# Side-chain swaps in a minibinder against SsrA-binding protein

The starting design was a 72-residue minibinder modelled against SsrA-binding protein from Deinococcus.

Target sequence: MSVVYVNRRANFEYEILERYEAGIVLTGTEVKSIRAGGVDFRDAFARLEDGNIELEGLYIPTYDKGSYNNHEPRRKRRLLLHRSEIQKLRKALVQKGLTLVPTKMYFKGQYVKVEVAVARGKKLHDKRRAEAEKTMKRELREL

Starting binder: MSEELEEALSGFSPEEAKELIEELVEMLQNNPNLPQEEAYDFGEERGLSDDNTVEVYAYAYQKATGLIFFLP

The binder's third helix and the preceding loop lay against target Gly51, Asn52 and the stretch from Arg78 to Arg90. Near its C-terminus, a short strand paired with target Ile24 and Leu26.

Every structure and outcome here came from computation, with no bench measurement behind it. Each mutant was built on, and compared with, the best design so far, the incumbent.

## L67E

Put simply, L67E made the binder stick less tightly in the prediction. Binder Leu67 had rested against target Val25 and Thr27. Glutamate kept Val25 and formed a salt bridge with Arg75, but left Thr27. The ion pair apparently did not repay the lost nonpolar packing.

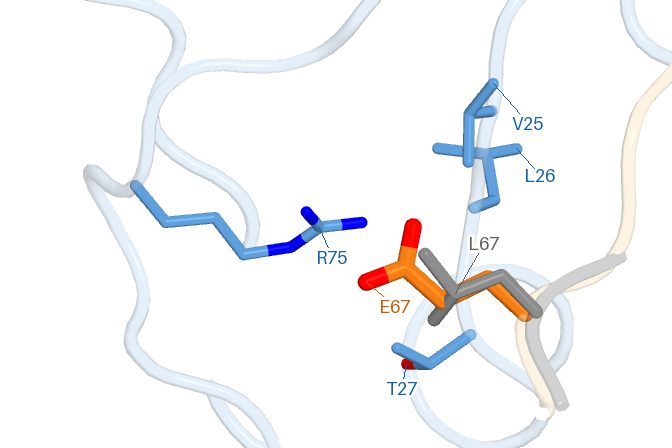
L67E, old side chain gray and new orange, with target Val25, Leu26, Thr27 and Arg75 in blue. These views use one predicted model apiece and draw its polar contacts as dashes; the discussion ignores those that don't recur across predictions.

## D50Y

Predicted affinity fell sharply with D50Y. Binder Asp50, in the fourth helix, had lain against target Arg83 and paired with its charge. Tyrosine only grazed His82, the binder shifted, and its Tyr40 lost hydrogen bonds to Arg83. A bulky neutral ring seemed a poor replacement for the small acid.

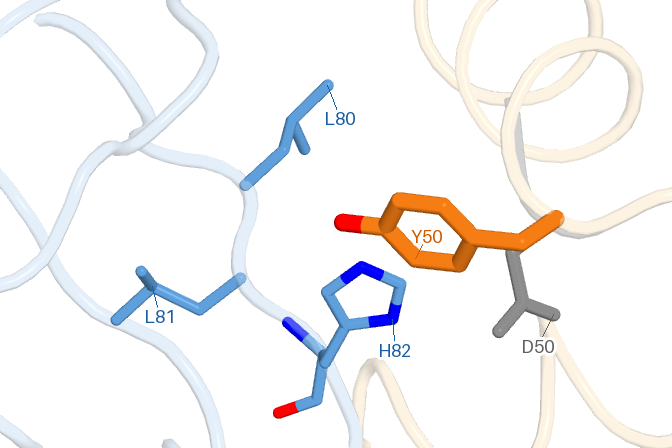
D50Y near target Leu80, Leu81 and His82, with the old binder superimposed on the new pose.

## Q36N

Q36N made modelled binding weaker. In the third helix, binder Gln36 had hydrogen-bonded to target Gly51, Asn52 and the backbone of Leu79 and Leu81, while touching Leu80 and Ile86. Asparagine preserved much of this but lost Leu81 and Ile86, probably because it is one carbon shorter.

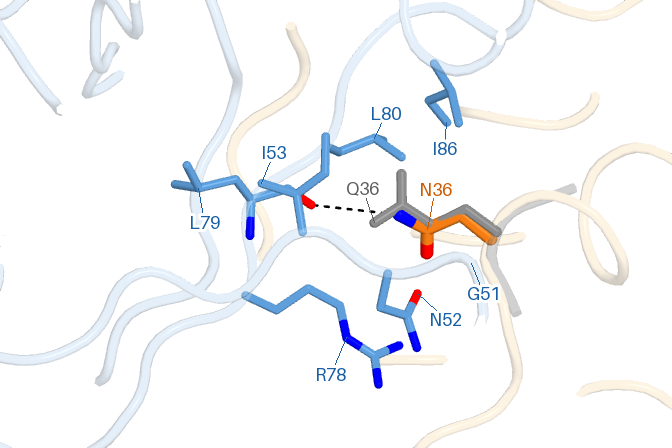
Q36N among target Gly51, Asn52, Leu79, Leu80 and Ile86.

## P35V

Following P35V, computed binding was greatly reduced. Valine sat against target Gly51 as proline had, but binder Gln36 lost its backbone hydrogen bond to that glycine, and binder Leu67 left target Thr27. Proline's ring may have held this loop in shape for the helix that followed.

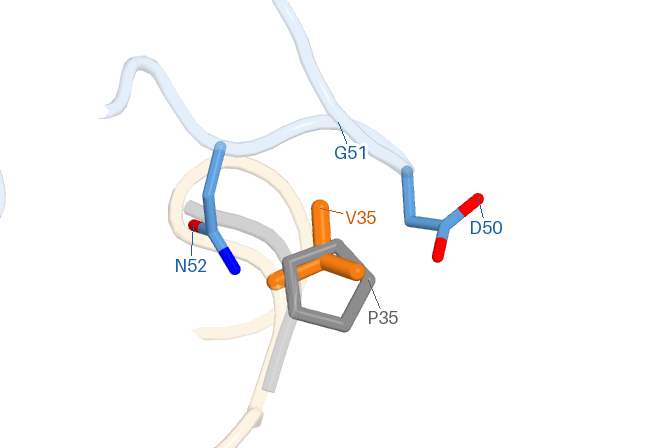
P35V beside target Asp50, Gly51 and Asn52.

## E44A

E44A left the binder's predicted grip about as it was, and the incumbent stayed. Binder Glu44, in the third helix, had formed a salt bridge with target Arg83, which alanine hardly reached. With binder Asp41 and Asp50 also serving that arginine, this acid was plausibly redundant.

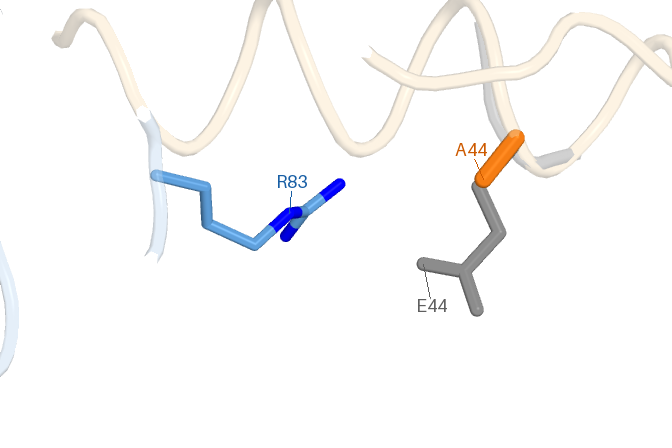
E44A opposite target Arg83.

## E37K

The E37K mutant was predicted to be a worse binder than the incumbent. Binder Glu37 had leaned on target Ile86 and formed a salt bridge with Arg90. Lysine made no lasting contact, as might be expected of a positive charge facing an arginine-bearing helix.

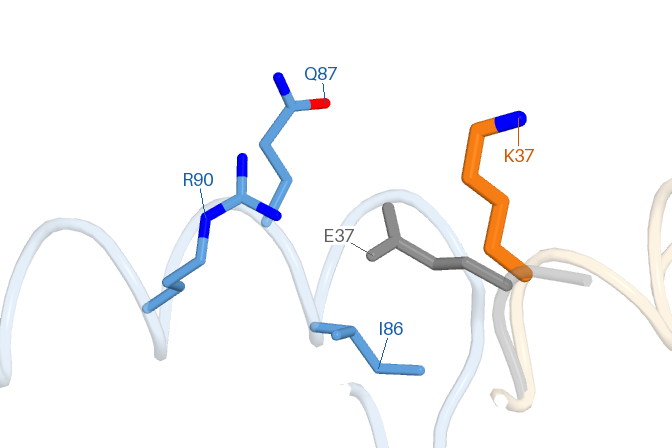
E37K facing target Ile86, Gln87 and Arg90.

## Y40K

With Y40K, the binder was expected to stick far less tightly. Binder Tyr40, in the third helix, had lain against target His82 and Arg83 and hydrogen-bonded to the backbone of Leu81 and Arg83. The mutant could not be placed reliably, so ring loss and repulsion from Arg83 remained only possible causes.

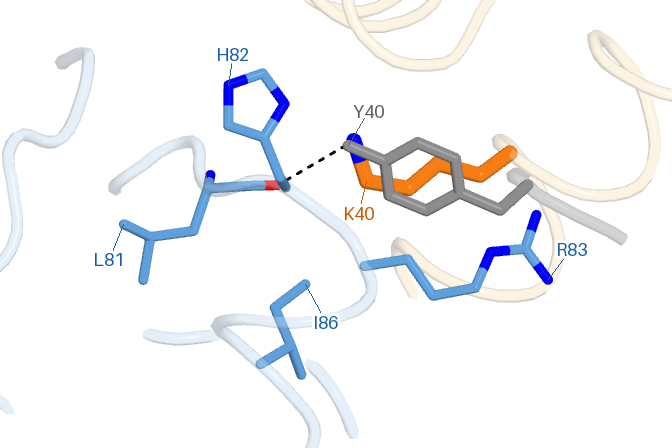
Y40K with target Leu81, His82, Arg83 and Ile86.

## Y40P

Computed affinity also dropped steeply with Y40P, and again the binder's placement was uncertain. Proline offers neither tyrosine's aromatic surface nor its hydroxyl, and it may also have disrupted the helix.

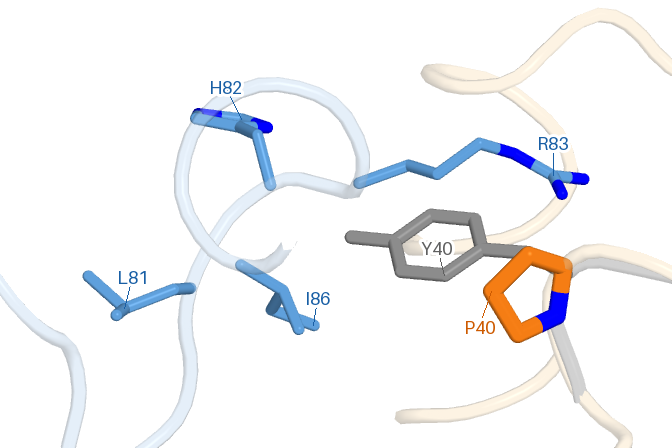
Y40P superimposed on the earlier design's pose, near target Leu81, His82, Arg83 and Ile86.

## Y57F

Y57F weakened predicted binding. Binder Tyr57, in the fourth helix, had only brushed target Arg78 and Leu80, and phenylalanine brushed just Arg78. Hydrogen bonds changed elsewhere, with binder Asn33 losing Arg78 and Tyr40 losing the Arg83 backbone. The hydroxyl may have helped indirectly, but its own contacts did not explain the result.

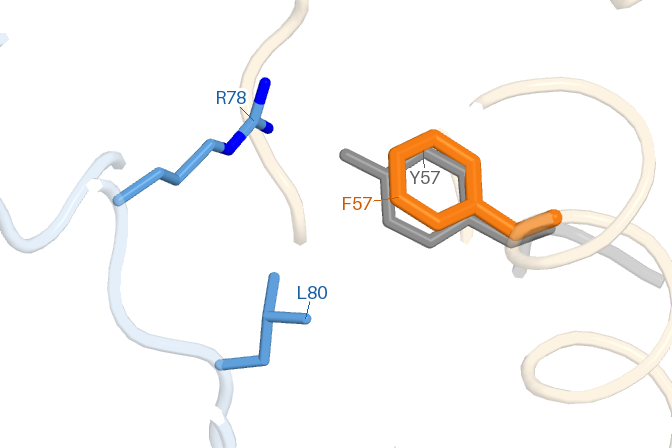
Y57F near target Arg78 and Leu80.

## D41S

After D41S, modelled binding was reduced. Binder Asp41 had formed a salt bridge with target Arg83, which serine scarcely touched, and the backbone of neighbouring Tyr40 lost its hydrogen bond to that arginine. Unlike Glu44, this acid appeared to matter, perhaps by holding Arg83 in position.

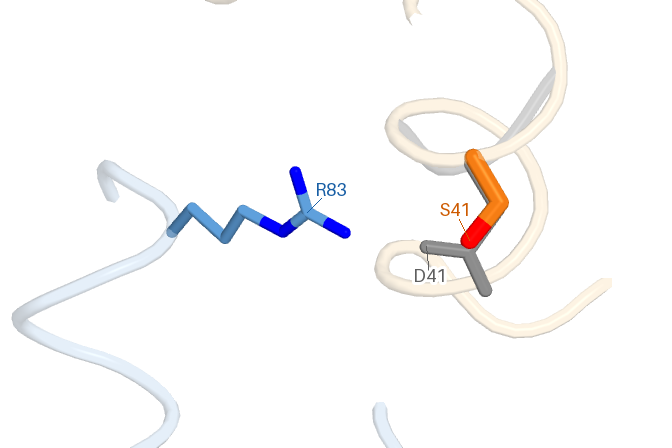
D41S beside target Arg83.

## Y40L

Y40L greatly loosened the computed grip. Leucine still met target Arg83, but lost the His82 packing and tyrosine's hydrogen bonds to the target backbone. Since even this helix-friendly hydrophobic residue fared badly, the site probably needed tyrosine's ring, its hydroxyl or both.

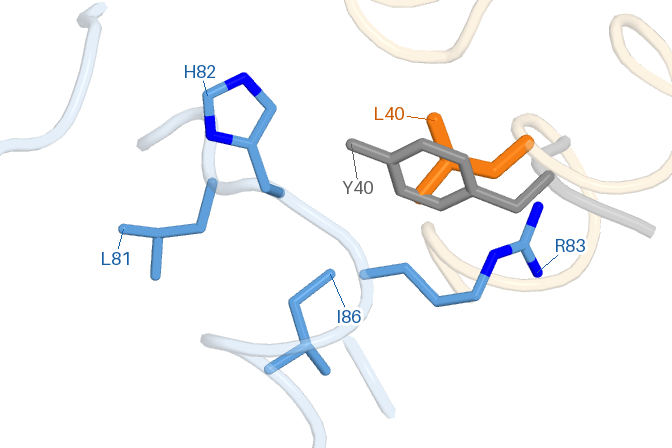
Y40L against target Leu81, His82, Arg83 and Ile86.

## L71P

The L71P mutant looked like a better binder in the prediction and became the incumbent. In the binder's tail, proline touched target Tyr111 and made a backbone hydrogen bond to Lys113, just as leucine had. The contacts did not explain the gain, though proline may have stiffened the tail in its bound shape.

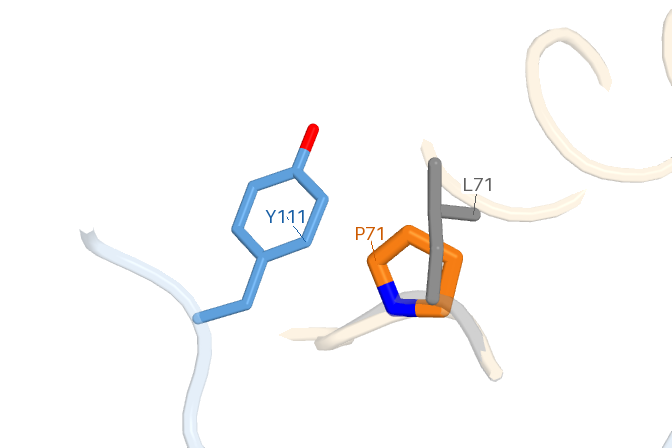
L71P next to target Tyr111.

## F70N

With F70N added to L71P, the binder was predicted to stick about as before, and the swap was not kept. On the binder's strand, Phe70 had touched target Ile24, Leu26, Val31, Tyr111 and Val112. Asparagine lost Leu26 and Val31 but kept the strand pairing and added hydrogen bonds to the backbone of Ile24 and Val112, which may have compensated.

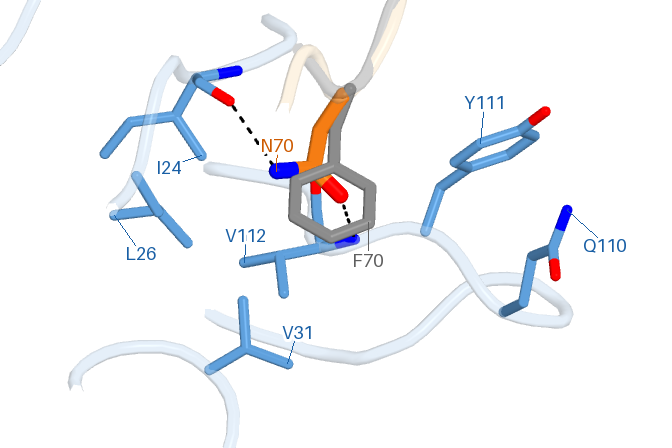
F70N among target Ile24, Leu26, Val31, Tyr111 and Val112.

## I68L

Predicted affinity was roughly maintained with I68L, so the incumbent stood. Both residues paired with target Leu26 through the backbone, which presumably left little to choose between two similar side chains.

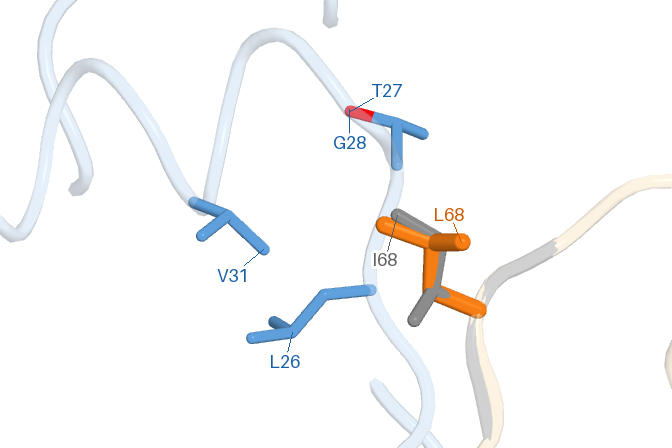
I68L alongside target Leu26, Thr27, Gly28 and Val31.

## F69A

F69A made computed binding stronger and joined L71P in the incumbent. Binder Phe69, on the strand, had rested on target Leu80, whereas alanine only skimmed Ile24, Val25 and Leu80. Binder Tyr57 now settled onto Leu80, and Pro72 reached target Ala22. Removing the ring seemingly let other residues fit more closely.

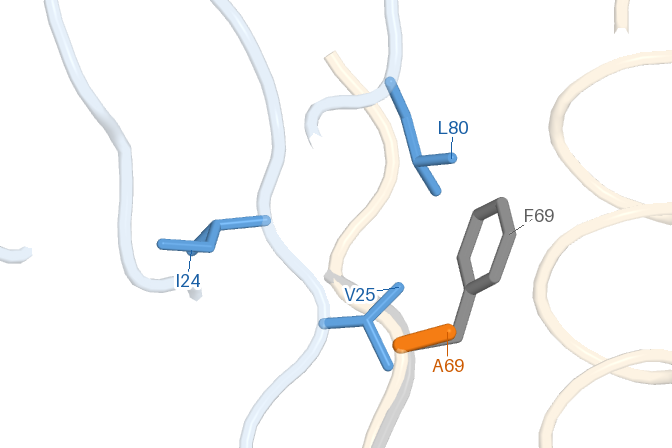
F69A near target Ile24, Val25 and Leu80.

## A69D

Following A69D, predicted binding was much reduced, and alanine stayed. Aspartate left target Ile24, Val25 and Leu80, making only faint contact with the target's Asn69. Binder Leu67 lost target Val25, and binder Asn33 and Tyr40 lost hydrogen bonds. A charge was probably costly against this nonpolar patch.

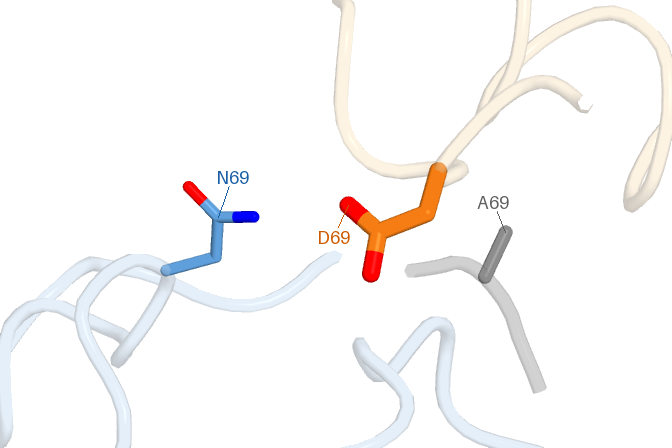
A69D near target Asn69, with the old binder superimposed on the new pose.

## The resulting design

The best design carried F69A+L71P. It was predicted to bind far better than the start, with a confidently modelled interface.

Final binder: MSEELEEALSGFSPEEAKELIEELVEMLQNNPNLPQEEAYDFGEERGLSDDNTVEVYAYAYQKATGLIAFPP

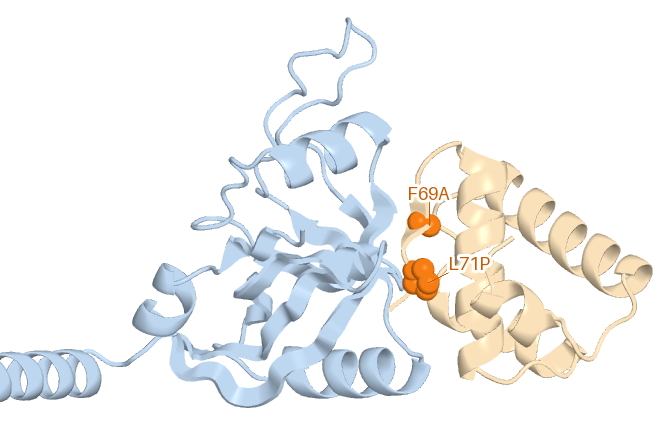
The whole final complex, target pale blue and binder pale orange, with the F69A and L71P side chains as orange spheres.

## What this target wants

Around the binder's third helix, the predictions favored Pro35 beside target Gly51, glutamine's reach at 36, and tyrosine at 40 against target His82 and Arg83. They favored acids at binder positions 41 and 50 for target Arg83, and at 37 for Arg90, while Glu44 was dispensable. Tyrosine was preferred to phenylalanine at 57.

Along the binder's strand and tail, they favored backbone pairing with target Ile24 and Leu26, nonpolar leucine at 67, small alanine at 69 and proline at 71. Position 68 tolerated leucine, and 70 tolerated asparagine.

The swaps to avoid, by these predictions, were acids at binder positions 67 or 69, lysine at 37, a bulky ring at 50, and replacements that gave up Pro35's rigidity or Tyr40's ring and hydroxyl.